# Substitutions in an antibody Fv against a DUF5678 protein

The target was a DUF5678 domain-containing protein from Candidatus Nealsonbacteria.

Target sequence: MAYKENAEWFYQHFPEIQTEYAGQIVVIHNQTIIFSYLDPQEGLPRLSAMIRGNPDSNQFFIHYVKRPNEIILGFVEGAVSRPSFYFSRHNVKILLY

Starting Fv, with VH and VL each numbered sequentially: VH: DVQLKQSGPGLVQPSQSLSITCTVSGFSLIIRLVHWVRQSPGKGLEWLGVILNEENRDYNAAFISRLTISKDNSKSQVFFKMNSLQANDTGIYYCGRDLNGVIILYWGQGTSVTVSS VL: DIQMTQTTSSLSASLGDRVTISCRASQDISNDLNWYQQKPDGTVKLLIYYASKLQSGVPSRFSGSGSGTDYSLTISNLEQEDIATYFCQQFYSNPLTFGGGTKLEIK

Here is the predicted structure of the unmutated complex.
Amino acid sequence: MAYKENAEWFYQHFPEIQTEYAGQIVVIHNQTIIFSYLDPQEGLPRLSAMIRGNPDSNQFFIHYVKRPNEIILGFVEGAVSRPSFYFSRHNVKILLY
Amino acid sequence: DVQLKQSGPGLVQPSQSLSITCTVSGFSLIIRLVHWVRQSPGKGLEWLGVILNEENRDYNAAFISRLTISKDNSKSQVFFKMNSLQANDTGIYYCGRDLNGVIILYWGQGTSVTVSS
Amino acid sequence: DIQMTQTTSSLSASLGDRVTISCRASQDISNDLNWYQQKPDGTVKLLIYYASKLQSGVPSRFSGSGSGTDYSLTISNLEQEDIATYFCQQFYSNPLTFGGGTKLEIK
Repeated sequence: MAYKENAEWFYQHFPEIQTEYAGQIVVIHNQTIIFSYLDPQEGLPRLSAMIRGNPDSNQFFIHYVKRPNEIILGFVEGAVSRPSFYFSRHNVKILLY
Repeated sequence: DVQLKQSGPGLVQPSQSLSITCTVSGFSLIIRLVHWVRQSPGKGLEWLGVILNEENRDYNAAFISRLTISKDNSKSQVFFKMNSLQANDTGIYYCGRDLNGVIILYWGQGTSVTVSS
Repeated sequence: DIQMTQTTSSLSASLGDRVTISCRASQDISNDLNWYQQKPDGTVKLLIYYASKLQSGVPSRFSGSGSGTDYSLTISNLEQEDIATYFCQQFYSNPLTFGGGTKLEIK
């Protein structure tokens, strides 16, 4: 599945994903949550290994699952009100909130 | 409450196929993963694989030639099939639901399988 | 594939004892390690994840430690219900792999 299709799947299923994964980072490949983590220090070693071991890792959609009452100030395109993180496979950075 | 209930016969003749159904409740198969693990006297616990979606699986390479895992999301069922069983495939077979995609948190009760030689 | 080794296959101890079960990985697994308890009836339960985090509902007498390639499960103040086989398991990379298990018996 391409990156865009994984992103669309995330938003299509967001209510269920929020119920199960609120506050976590989810890793989506082939319209499936294949990994998740709360703490980047715990999650990044496995995520790095998955990226090195998967030639299709450029298709991963990696995204923070906001909590129901969480206020996110800012937007993806440039205004900043929250810390951002970004995914990195040497050259890819993980976006953190 | 998360539950995984396993069904399937325990006695299999050599060269035949093993089929186990894992019926789940308390979570959605669209959102969560179900792994398969077996325990045998000779090899201990072995991870067999995980179904990701209807078209994608991740199998242990040692079993990929004879293992098929499938699911029906609407029935909340995961299906395990392994072909060409031999005596060393005797053991207990488990399904288990993930915590975070890769850690197995909830385990089924196990299916004891005997392959008579 | 990452090999997980538990050199002690069987252990006998008395009630109230402190027991340490060892597990070694064939490479650095960055604390991506679980401990499972399998009761004699076959029931399997997650005790510890990420090497040291205690799963909800697990008694505090269980603890995990280690890093890199060397990991340990410690059970303090052994109780009768601790009769089980204990398995380590890495989740650093697929395939997921388990140690050979350590069977704990109480005198």

All structures and binding effects here were predicted rather than measured, so experiments might show something different.

## Round 1: VH L52W

The predicted interface after VH L52W was much less stable than in the starting design. In CDR-H2, leucine had rested against target T32 and made a backbone hydrogen bond with it. Tryptophan touched target T32 and I34 but lost that bond. Elsewhere, target R46 lost its packing with VH V102 and gained a salt bridge to VL D32, suggesting that the bulky ring shifted the wider interface.

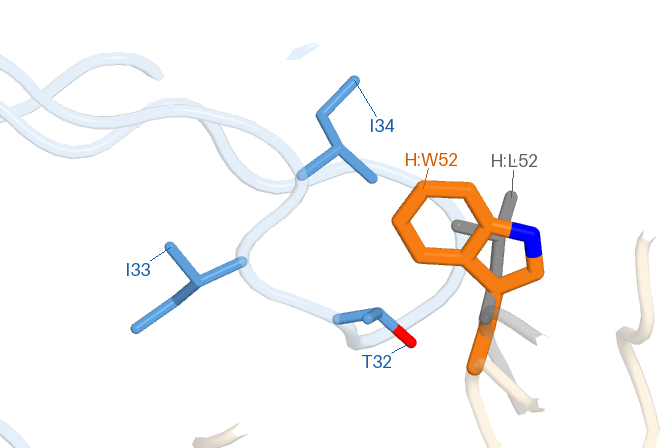
VH L52W beside target T32, I33 and I34, with the old side chain gray, the new one orange and target residues blue. Only one of the repeated predictions is pictured each time, with dashes for its possible hydrogen bonds; the description keeps to bonds found in a majority of the models.

## Round 2: VH I31Y

With VH I31Y, predicted affinity fell steeply below that of the current lead, still the starting design. This CDR-H1 isoleucine had nestled among the target's helical residues W9, E16, I17, E20 and Y21, with a backbone hydrogen bond to Y21. The variant could not be placed reliably on the target, perhaps because tyrosine did not fit that niche.

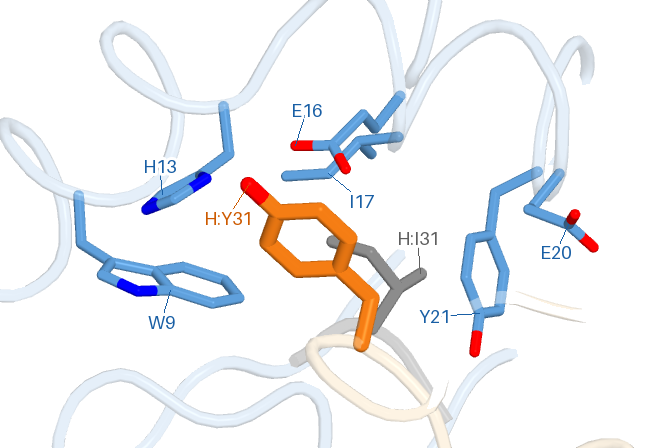
VH I31Y overlaid on the earlier pose, with target W9, H13, E16, I17, E20 and Y21.

## Round 3: VH N56F

Between VH N56F and the current lead, predicted binding strongly favored the lead. The CDR-H2 asparagine had lain against N30 in a target loop. No dependable binding arrangement emerged with phenylalanine, so a small polar side chain may have suited this polar neighbor better.

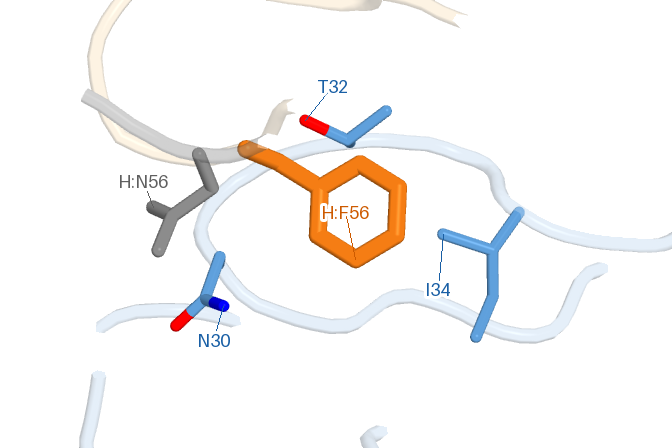
VH N56F overlaid on the earlier pose, with target N30, T32 and I34.

## Round 4: VL Y50G

In the predictions, VL Y50G appeared to compromise binding severely. The CDR-L2 tyrosine had leaned on target E42, and the variant's position on the target was uncertain. Glycine has no side chain, so it presumably removed a useful packing surface.

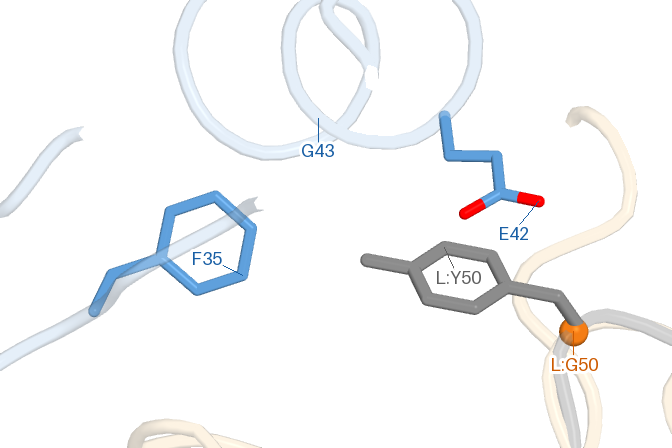
VL Y50G overlaid on the earlier pose, with target F35, E42 and G43.

## Round 5: VH L33W

Modelling VH L33W gave greatly impaired binding. This CDR-H1 leucine had only grazed the target strand at T32, I33 and I34, and the variant found no trustworthy placement. Light contact does not guarantee spare room, and tryptophan may have crowded the strand.

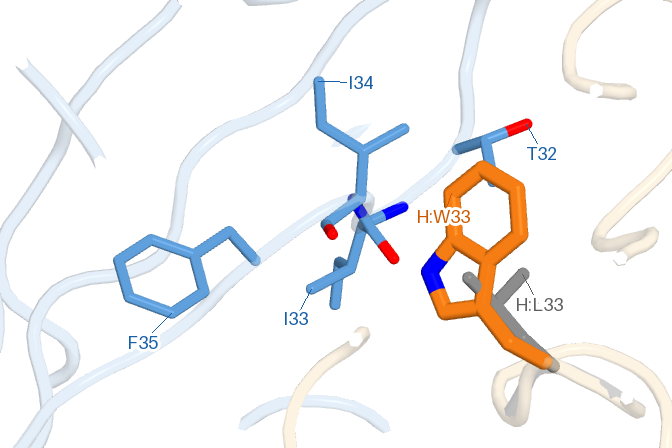
VH L33W overlaid on the earlier pose, with target T32, I33, I34 and F35.

## Round 6: VH I31R

The VH I31R variant was predicted to be a far worse binder than the current lead. Isoleucine's contacts, including those with target W9, I17 and Y21, gave way to an unresolved interface. Although target E16 and E20 offered negative charges, a long, charged arginine probably suited this partly hydrophobic niche poorly.

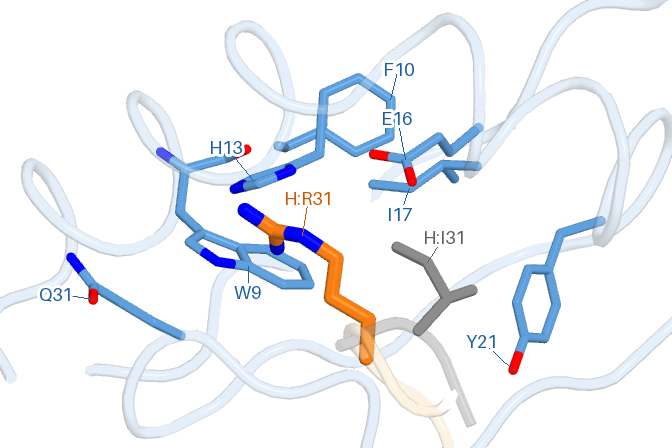
VH I31R overlaid on the earlier pose, with target residues including W9, H13, E16, I17 and Y21.

## Round 7: VL N94V

After VL N94V, the modelled interface was much less stable. The CDR-L3 asparagine had hydrogen-bonded to target R46, which valine's side chain cannot do. Losing that bond was a plausible cause, though the variant's structure was too uncertain to confirm it.

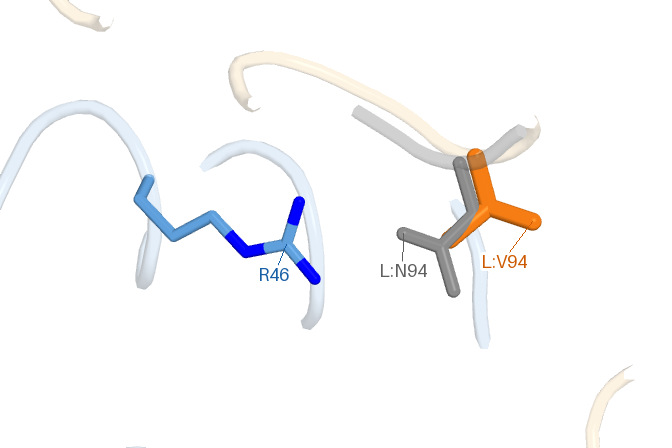
VL N94V overlaid on the earlier pose, with target R46.

## Round 8: VL S93Y

Where VL S93Y was made, computed affinity declined. The CDR-L3 serine had brushed target R46, while tyrosine brushed both R46 and A49. The larger side chain gained no firm contact, but the contacts did not explain the decline.

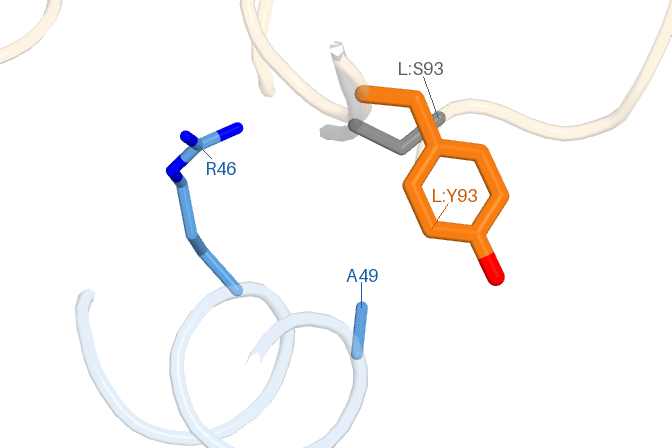
VL S93Y beside target R46 and A49.

## Round 9: VH I31G

Comparing VH I31G with the current lead gave the lead a large predicted advantage. Glycine removed the side chain that had sat among target W9, E16, I17, E20 and Y21, and no reliable complex emerged. Emptying this niche seemed as unwelcome as adding bulk or charge.

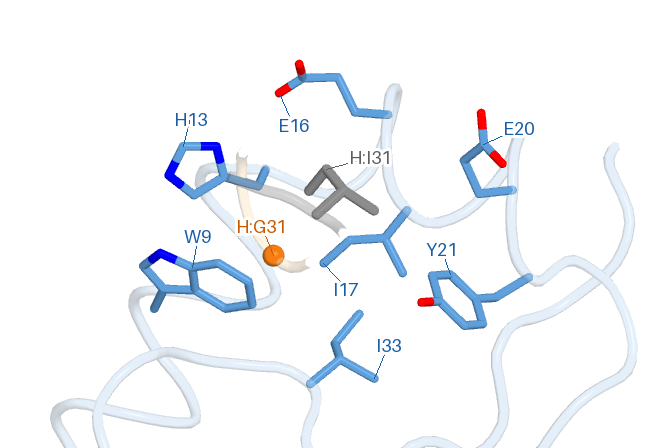
VH I31G overlaid on the earlier pose, with target residues including W9, E16, I17, E20 and Y21.

## Round 10: VL Y50I

VL Y50I appeared to weaken modelled binding greatly. Where tyrosine had pressed against target E42, isoleucine scarcely reached it. Target R46 gained a salt bridge to VL D32 and packing from VL F91, but these did not compensate. Together with the glycine result, this suggested that the position needed tyrosine's reach or flat ring.

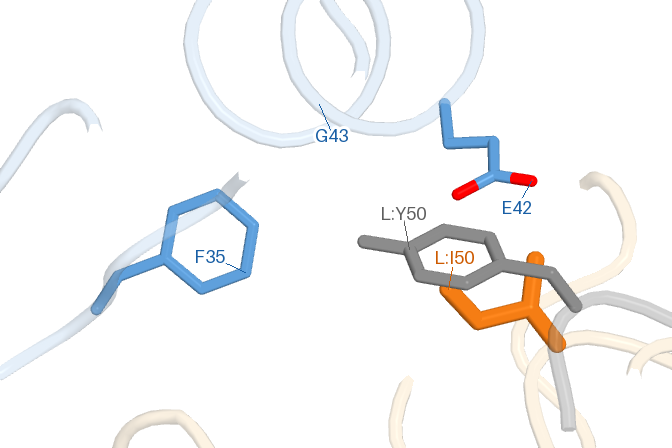
VL Y50I beside target F35, E42 and G43.

## Round 11: VL D32A

The prediction for VL D32A was improved binding, and this variant became the current lead. The CDR-L1 aspartate had made only glancing contact with target E42 and R46, and alanine made no consistent contact at all.

No new contact accounted for the gain. Removing the charge may have eased repulsion from target E42, or lowered the cost of stripping water from a poorly paired carboxylate.

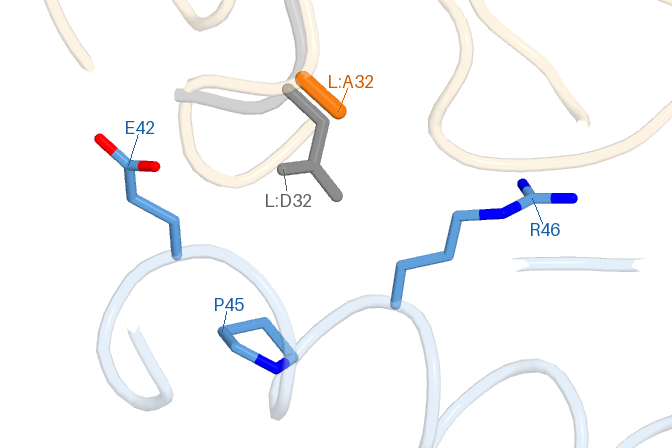
VL D32A beside target E42, P45 and R46.

## Round 12: VH I30V

The VH I30V variant was predicted to bind about as well as the current lead. Both residues at this CDR-H1 position rested against target H13, so isoleucine's extra carbon seemed dispensable. The substitution was not carried forward.

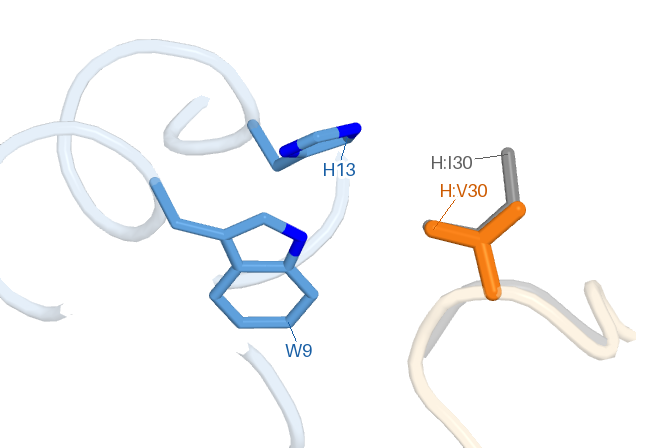
VH I30V beside target W9 and H13.

## Round 13: VH G101V

The computed interface after VH G101V was far less stable. This CDR-H3 glycine had skimmed target I34 and F35, and the variant had no well-defined placement. Next door, VH N100 formed a backbone-to-backbone hydrogen bond with target S36 in the lead. Valine may have blocked that close approach or disfavored a loop shape that glycine allowed.

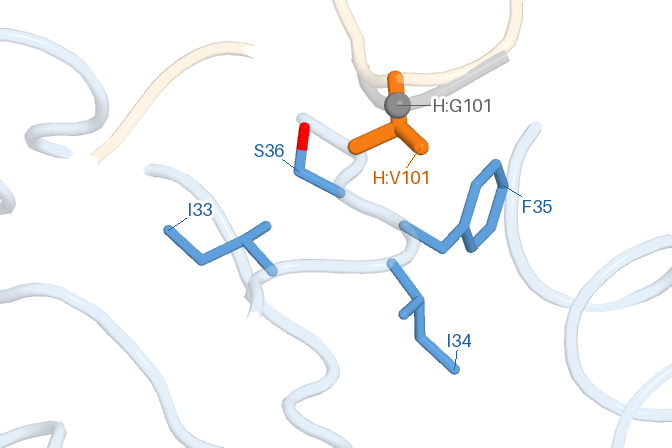
VH G101V beside target I33, I34, F35 and S36.

## Round 14: VH I31L

With VH I31L, expected affinity dropped sharply. In the current lead, isoleucine contacted target W9, E16, I17 and E20 and kept its backbone hydrogen bond to Y21, whereas leucine's contacts could not be established. The two residues are equally large and similarly hydrophobic but branch differently, which pointed to shape as the requirement here.

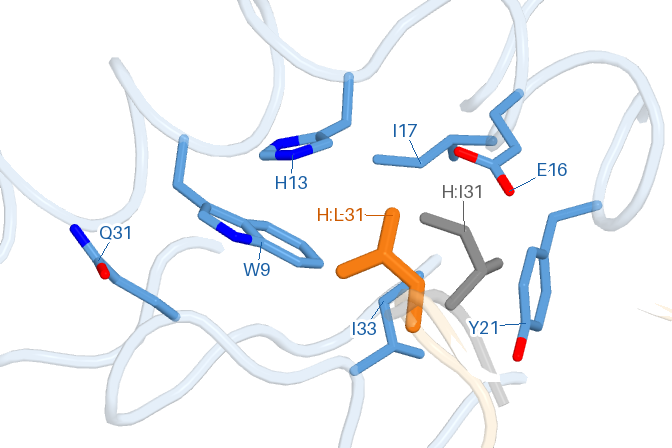
VH I31L overlaid on the earlier pose, with target residues including W9, H13, E16, I17 and Y21.

## Round 15: VH R32E

Set against VH R32E, the current lead had a wide advantage in predicted binding. The CDR-H1 arginine had formed a salt bridge with target E20 and hydrogen-bonded to its backbone. It had also lain against target Y21 and hydrogen-bonded to it. The variant could not be positioned with confidence, plausibly because glutamate turned attraction to target E20 into repulsion.

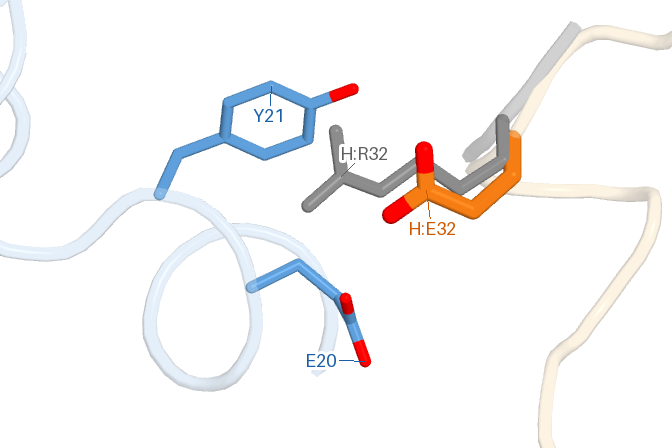
VH R32E overlaid on the earlier pose, with target E20 and Y21.

## Round 16: VH L52Y

VH L52Y appeared to boost predicted binding, and it joined VL D32A in the current lead. Tyrosine kept leucine's packing against target T32 and extended it to I34, although the backbone hydrogen bond to T32 was lost.

Tryptophan had reached the same residues and fared far worse, so those contacts alone did not explain the gain. Tyrosine's smaller ring may have covered the strand without disturbing the rest of the interface. However, only tyrosine was tried alongside VL D32A, so ring size was not isolated.

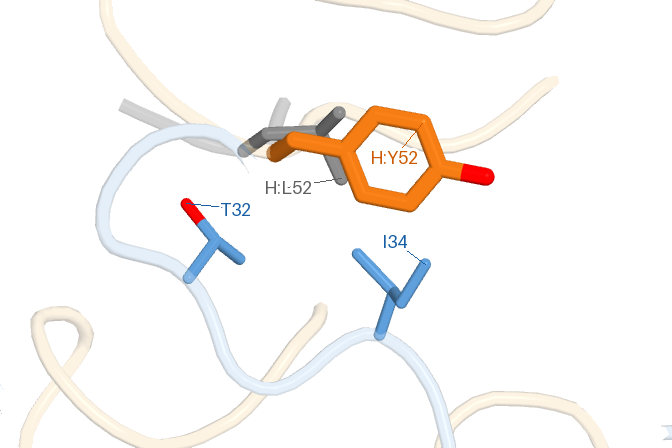
VH L52Y beside target T32 and I34.

## The resulting design

The best design carried VL D32A and VH L52Y and was predicted to bind better than the starting Fv.

Final sequence: VH: DVQLKQSGPGLVQPSQSLSITCTVSGFSLIIRLVHWVRQSPGKGLEWLGVIYNEENRDYNAAFISRLTISKDNSKSQVFFKMNSLQANDTGIYYCGRDLNGVIILYWGQGTSVTVSS VL: DIQMTQTTSSLSASLGDRVTISCRASQDISNALNWYQQKPDGTVKLLIYYASKLQSGVPSRFSGSGSGTDYSLTISNLEQEDIATYFCQQFYSNPLTFGGGTKLEIK

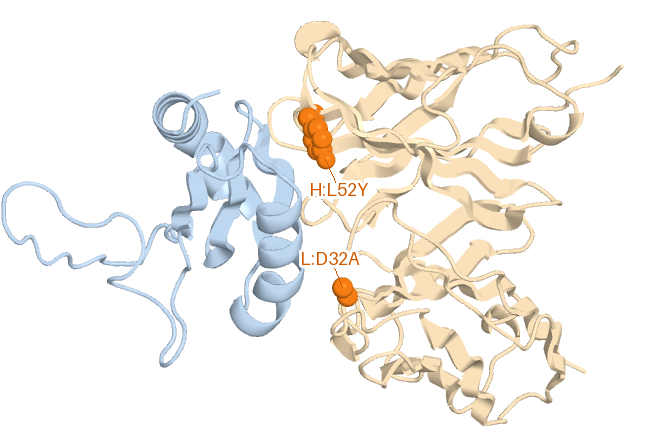
The whole final complex, with the target pale blue, the binder pale orange and the side chains changed by VL D32A and VH L52Y as orange spheres.

## What this target wanted from a binder

Against the target's helical patch, the predictions favored isoleucine specifically at VH 31 and a positive arginine at VH 32 to engage target E20 and Y21. VH 30 accepted either isoleucine or valine.

Along the target strand and adjoining loop, they favored tyrosine at VH 52, leucine over tryptophan at VH 33, a polar asparagine at VH 56 and glycine at VH 101. VH N53, N100 and V102 also contacted the target but were never varied.

Near target E42, they favored tyrosine at VL 50 and a small, neutral alanine at VL 32, alongside an untested salt bridge from VL K53. Target R46 was met by hydrogen bonds from VL N94 and the backbones of VL F91 and Y92.

The predictions argued against reshaping VH I31, reversing the charge at VH 32, trimming VL Y50, adding bulk at VH 33 or 101, placing tryptophan at VH 52, or giving VH 56 or VL 94 a hydrophobic side chain.